A tyrosine sits on a strand of this target, beside helices that offer both aliphatic side chains and several acids. The protein is a RelE/ParE family toxin from a type II toxin-antitoxin system of Euryarchaeota, and the binder is a nanobody. All structures and binding effects here are computed predictions, with no experimental measurement behind them.

Target: MGRYNIEYTEIADRHLNIIKRRDGDYLSKIIDKIDFCLGEHLFDHIQQCNKKKLKGKKNTHRLHVQRKYTVFYTISDAEQNTSVVVHMVMDYKTAHKRYSHIDL

Starting nanobody: QGQLVESGGGLVQPGGSLRLSCADAGSLFRILTMGWYRQAPGKERELVARIGNNGNTNYADFVKGRFTISRDNAKSTLYLQMNSLKPEDTAMYYCAKSYSWDPSGTKDYWGQGTRVTVSA

Numbering is sequential along each chain rather than by an antibody scheme. Substitutions are always in the binder, and each mutant is compared with the reference, the best design so far.

## Mutant 1: I31W, S100K, D102H

Binder I31, in CDR1, rests against target Y8 and I31. In CDR3, S100 grazes target E7 and D102 has no steady partner. With all three replaced, the modelled interaction gets weaker, and no reliable pose emerges. Tryptophan may be too bulky for that hydrophobic patch, but the substitutions cannot be separated.

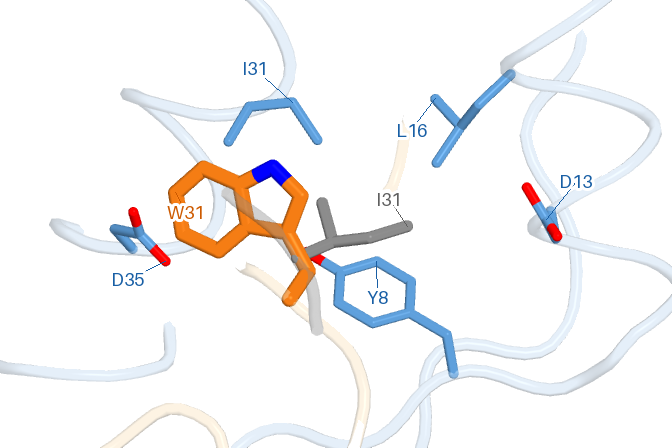
I31W near target Y8, L16 and I31, with the old side chain gray, the new one orange and target residues blue. The close-ups each come from a single predicted structure, whose polar contacts are dashed; the text goes by what most predictions agree on, which may be fewer bonds.

## Mutant 2: S27R, Y99E

S27 in CDR1 only brushes target K20, while Y99 in CDR3 lies against target D13 and hydrogen bonds to it. The pair makes the modelled interaction much weaker, leaving the binder's placement uncertain. Repulsion between glutamate and D13 is plausible, though S27R could contribute.

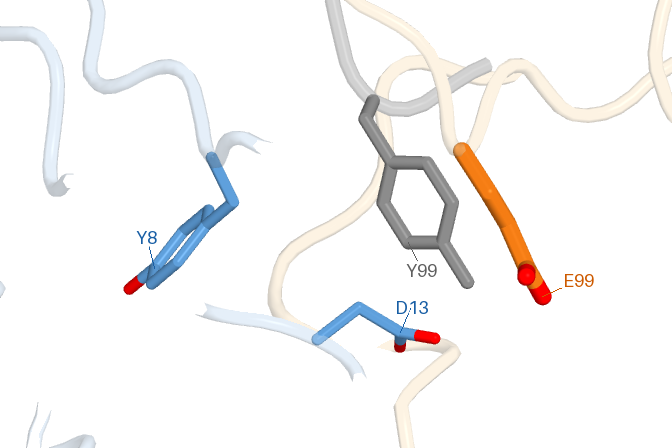
Y99E overlaid on the earlier pose, beside target Y8 and D13.

## Mutant 3: Y99H

Histidine alone now replaces the tyrosine that bonds to target D13. The modelled interaction becomes much weaker. There is no dependable pose to inspect, but the smaller ring probably cannot match tyrosine's reach and packing.

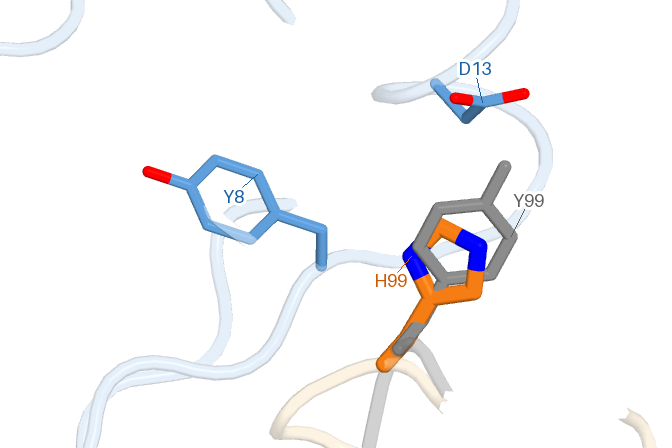
Y99H superimposed on the earlier pose, with target Y8 and D13.

## Mutant 4: R30D, S100E

R30 in CDR1 leans on target I31 and forms a salt bridge with target D32, while S100 skims target E7. Making both acidic weakens the modelled interaction. No clear pose results, and either new carboxylate might be repelled by the acid opposite it.

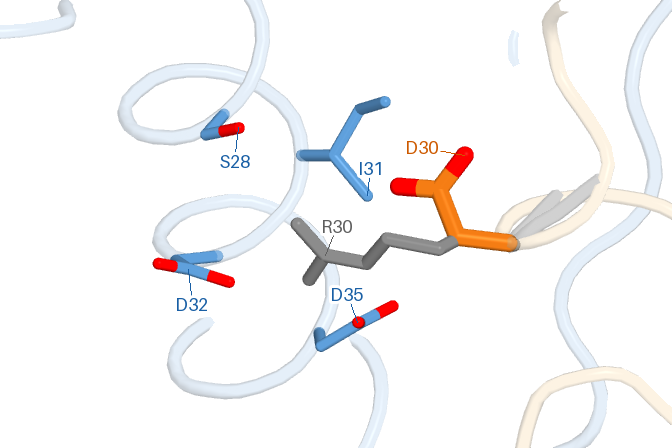
R30D placed on the earlier pose, facing target I31, D32 and D35.

## Mutant 5: N54S, Y99S

Serines replace two hydrogen-bonding residues: N54 in CDR2, paired with target N5, and Y99, paired with target D13. A much weaker modelled interaction follows, without a settled pose. Given Y99H, losing the tyrosine is the likelier cause.

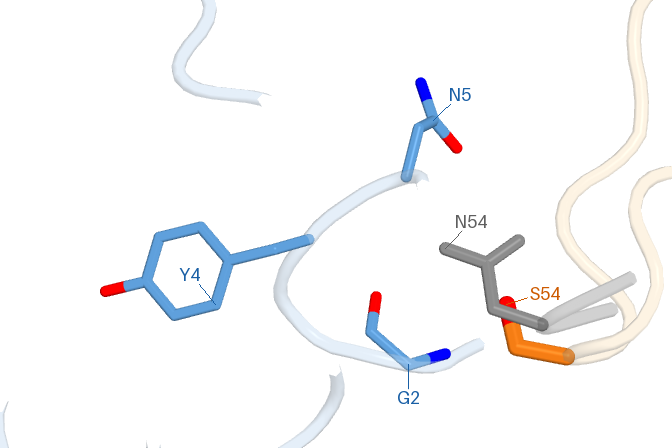
N54S overlaid on the earlier pose, near target G2, Y4 and N5.

## Mutant 6: N53Y, N56Q

In CDR2, N53 hydrogen bonds to the backbone of target I6, and N56 lightly touches target N5. Here the modelled interaction weakens sharply. The pose is unresolved, so crowding of the target strand by larger side chains is only a guess.

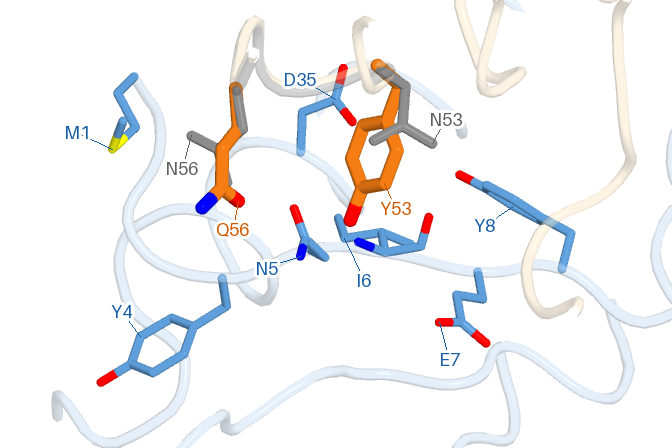
N53Y and N56Q set on the earlier pose, along target N5, I6 and Y8.

## Mutant 7: Y99K

Lysine takes the place of the tyrosine bonded to target D13. The modelled interaction comes out much weaker, with no trustworthy pose. A positive charge near the aspartate apparently cannot stand in for the ring and its hydroxyl.

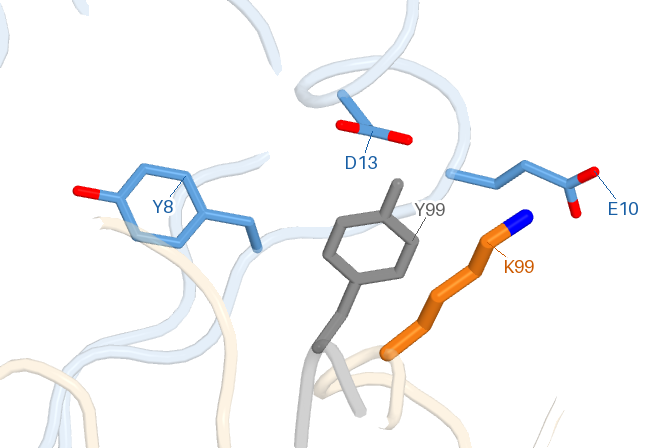
Y99K with target Y8, E10 and D13.

## Mutant 8: N53H, Y99D

These substitutions replace the side chains that bond to the target's I6 backbone and to its D13. Together they greatly weaken the modelled interaction, and the binder finds no convincing position. Trading tyrosine for an acid beside D13 could explain this, although N53H is not tested alone.

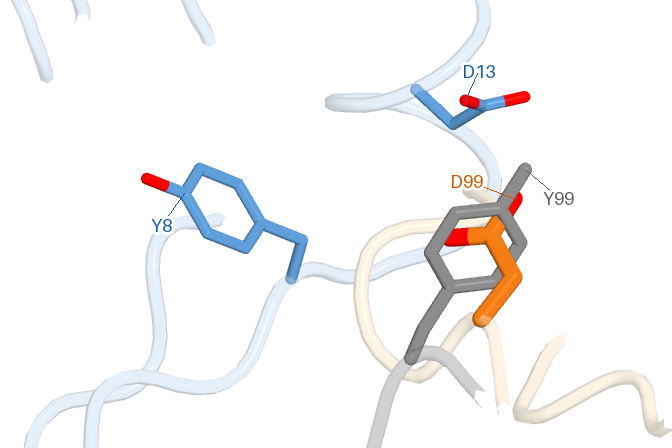
Y99D mapped onto the earlier pose, next to target Y8 and D13.

## Mutant 9: N54L, S100A

N54 hydrogen bonds to target N5, and S100 makes only glancing contact with target E7. The modelled interaction gets much stronger, and this mutant becomes the reference.

L54 nestles against target I6 and D35. A100 touches target V85 and makes a backbone-to-backbone hydrogen bond with target Y8, while binder I31 gains contact with target L16. Leucine probably buries more nonpolar surface, and alanine may let CDR3 settle along the strand. Neither can be credited separately.

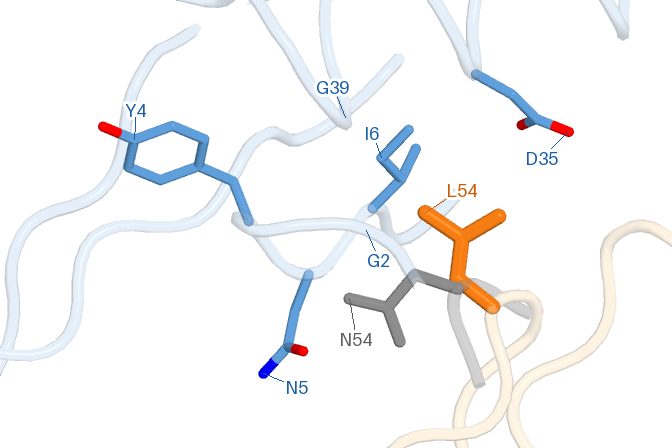
N54L among target G2, N5, I6 and D35.

## Mutant 10: L32H

L32 in CDR1 has no consistent target contact. With histidine there, the modelled interaction is essentially unchanged, so the reference keeps leucine. H32 just reaches target D13, while binder I31 loses contact with target D13 and L16. These changes may offset each other.

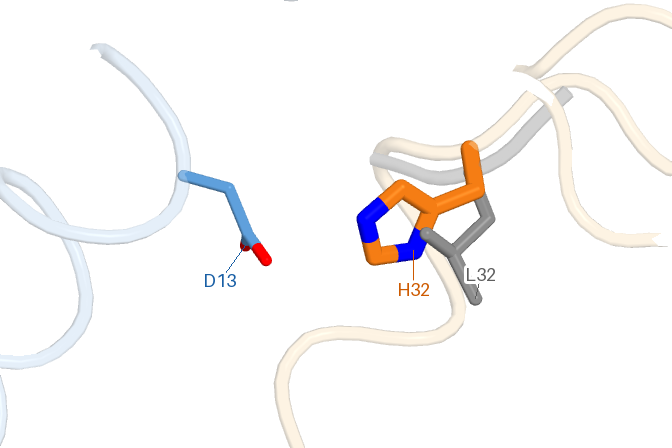
L32H beside target D13.

## Mutant 11: R30K

In the reference, R30 lies on target I31 and forms salt bridges with target D32 and D35. Swapping in lysine leaves the modelled interaction much weaker and the pose undetermined. Positive charge alone seems insufficient, and perhaps lysine fits this surface poorly.

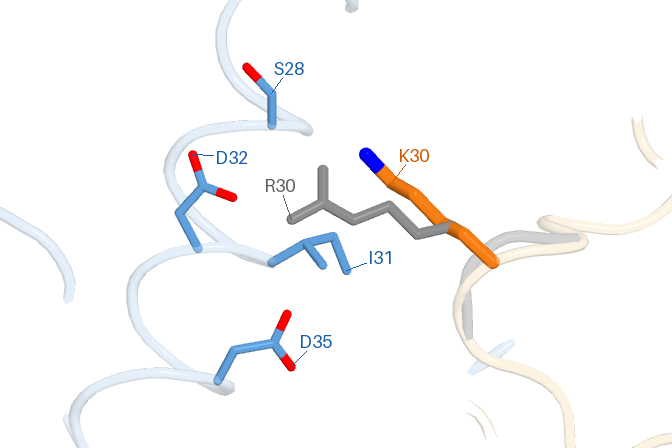
R30K opposite target I31, D32 and D35.

## Mutant 12: L32H, W101I, D102N

None of the three original residues contacts the target steadily. The modelled interaction strengthens, and all three substitutions carry forward.

H32 now sits against target D13 and N102 against target H87. I101 has no steady partner, and binder I31 again lets go of target D13 and L16. Since L32H alone is neutral, the gain probably involves the CDR3 changes. Removing a negative charge near an acid-rich site may help.

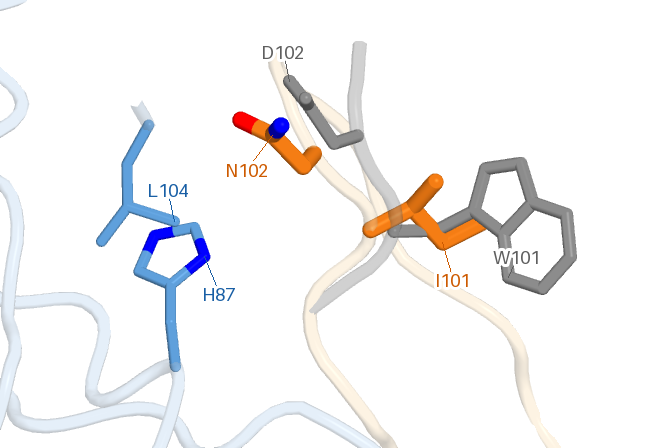
D102N and W101I with target H87 and L104.

## Mutant 13: N53S

By now N53 only grazes target I6, Y8 and D35. Serine gives a stronger modelled interaction and joins the reference.

S53 restores the hydrogen bond to the target's I6 backbone, and binder I31 regains target D13. Meanwhile binder T33 loses its bond to target E7, and N56 loses its contact with target M1 and its bond to N5. The shorter side chain seems to fit the strand well enough to outweigh those losses.

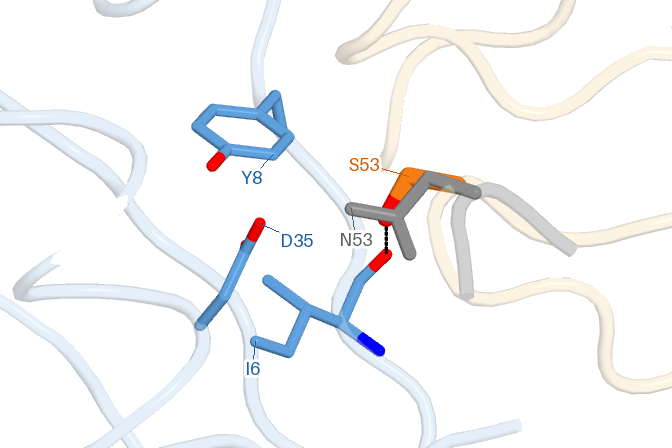
N53S near target I6, Y8 and D35.

## Mutant 14: A100D

A100 touches target V85 and pairs its backbone with target Y8. The modelled interaction is much weaker with aspartate. D100 keeps both contacts and adds target E7, to which binder T33 also bonds again. The likely cost is a carboxylate held between a glutamate and a nonpolar valine.

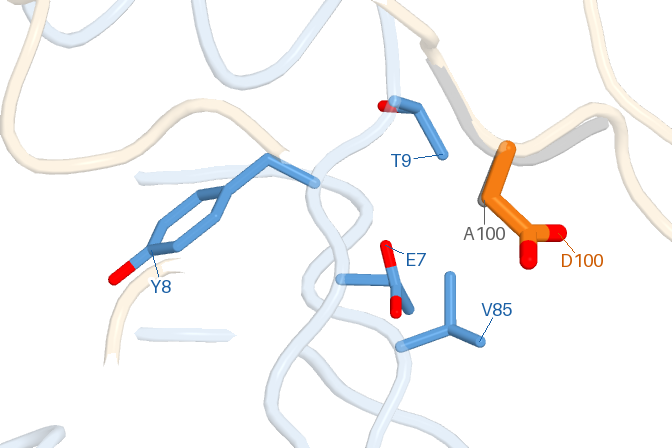
A100D alongside target E7, Y8 and V85.

## Mutant 15: R30I

R30 still contacts target I31 and pairs with target D32 and D35. The modelled interaction holds about level, and the reference retains arginine.

I30 keeps the contact with target I31 but has no salt bridges, and binder H32 loses a hydrogen bond to target D13. Hydrophobic packing may compensate. The salt bridges thus look dispensable in this background, so their loss is a doubtful explanation for R30K.

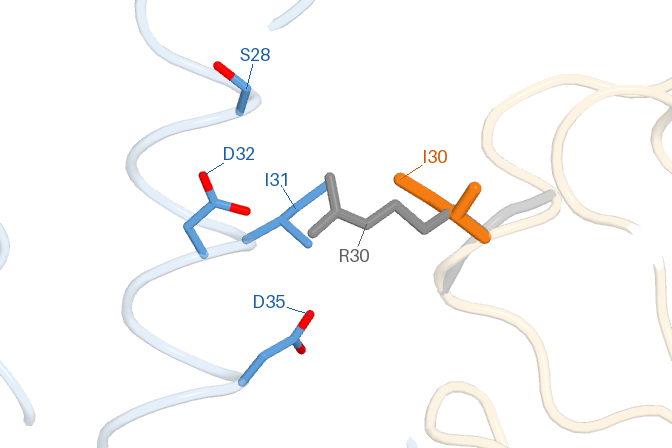
R30I facing target I31, D32 and D35.

## Mutant 16: G52K, N56D

In CDR2, G52 barely reaches target N5, while N56 rests on N5 and bonds to the backbone of target G2. This combination weakens the modelled interaction.

Both new side chains contact N5, and D56 bonds to it instead of G2. Binder L28 gains target L27, and binder T33 bonds to target E7. These contacts do not readily explain the decline.

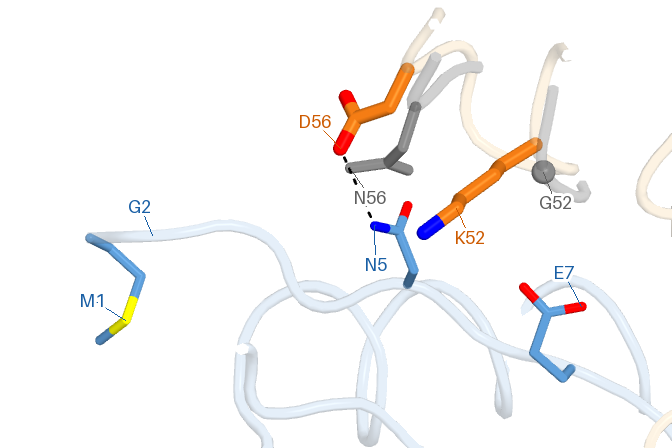
N56D and G52K around target G2, N5 and E7.

## Mutant 17: H32F, Y99F, N102W

H32 and Y99 both hydrogen bond to target D13, with Y99 also lying across target T9 and E10. N102 touches target H87. The modelled interaction turns out weaker, so the reference stands.

Both phenylalanines touch D13 but cannot hydrogen bond to it, and W102 spreads over target T74, V85 and H87. Among other shifts, S53 loses its bond to target I6. The lost hydrogen bonds plausibly outweigh the added packing, though no single substitution is isolated.

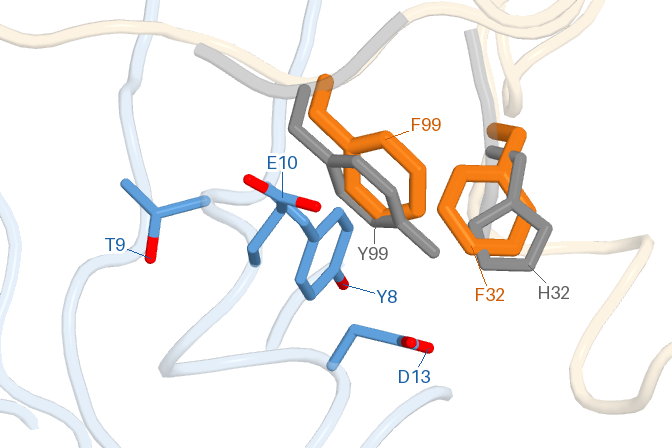
Y99F and H32F with target T9, E10 and D13.

## The resulting design

Mutant 13 is the best overall. It carries L32H, N53S, N54L, S100A, W101I and D102N, and its modelled interaction is much stronger than the starting nanobody's, with a confidently predicted interface.

Final sequence: QGQLVESGGGLVQPGGSLRLSCADAGSLFRIHTMGWYRQAPGKERELVARIGSLGNTNYADFVKGRFTISRDNAKSTLYLQMNSLKPEDTAMYYCAKSYAINPSGTKDYWGQGTRVTVSA

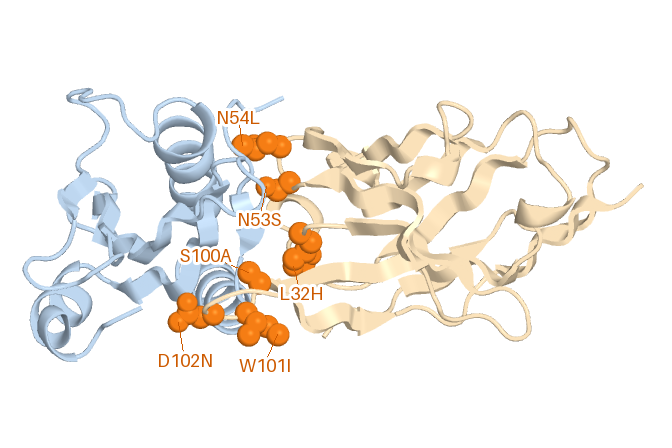
The final complex, with the target pale blue, the binder pale orange and side chains that differ from the start as orange spheres.

The predictions favor a binder that lies close along the target's I6 to Y8 strand. That means a small hydrogen-bonding serine at 53, plus a combination of leucine at 54, against target I6, and alanine at 100, against target V85.

On the helical side, they favor tyrosine at 99, bonded to target D13 alongside binder H32. Aliphatic binder residues L28 and I31 cover the patch formed by target Y8, L16 and I31, while binder K107 and Y109, never varied, engage target E10. Position 30 accepts arginine or isoleucine, both of which rest on target I31.

The predictions argue against replacing Y99, putting lysine at 30 or placing an acid at 100. Bulky aromatics at binder positions 31 and 53 also look unpromising, though that evidence comes only from combined substitutions.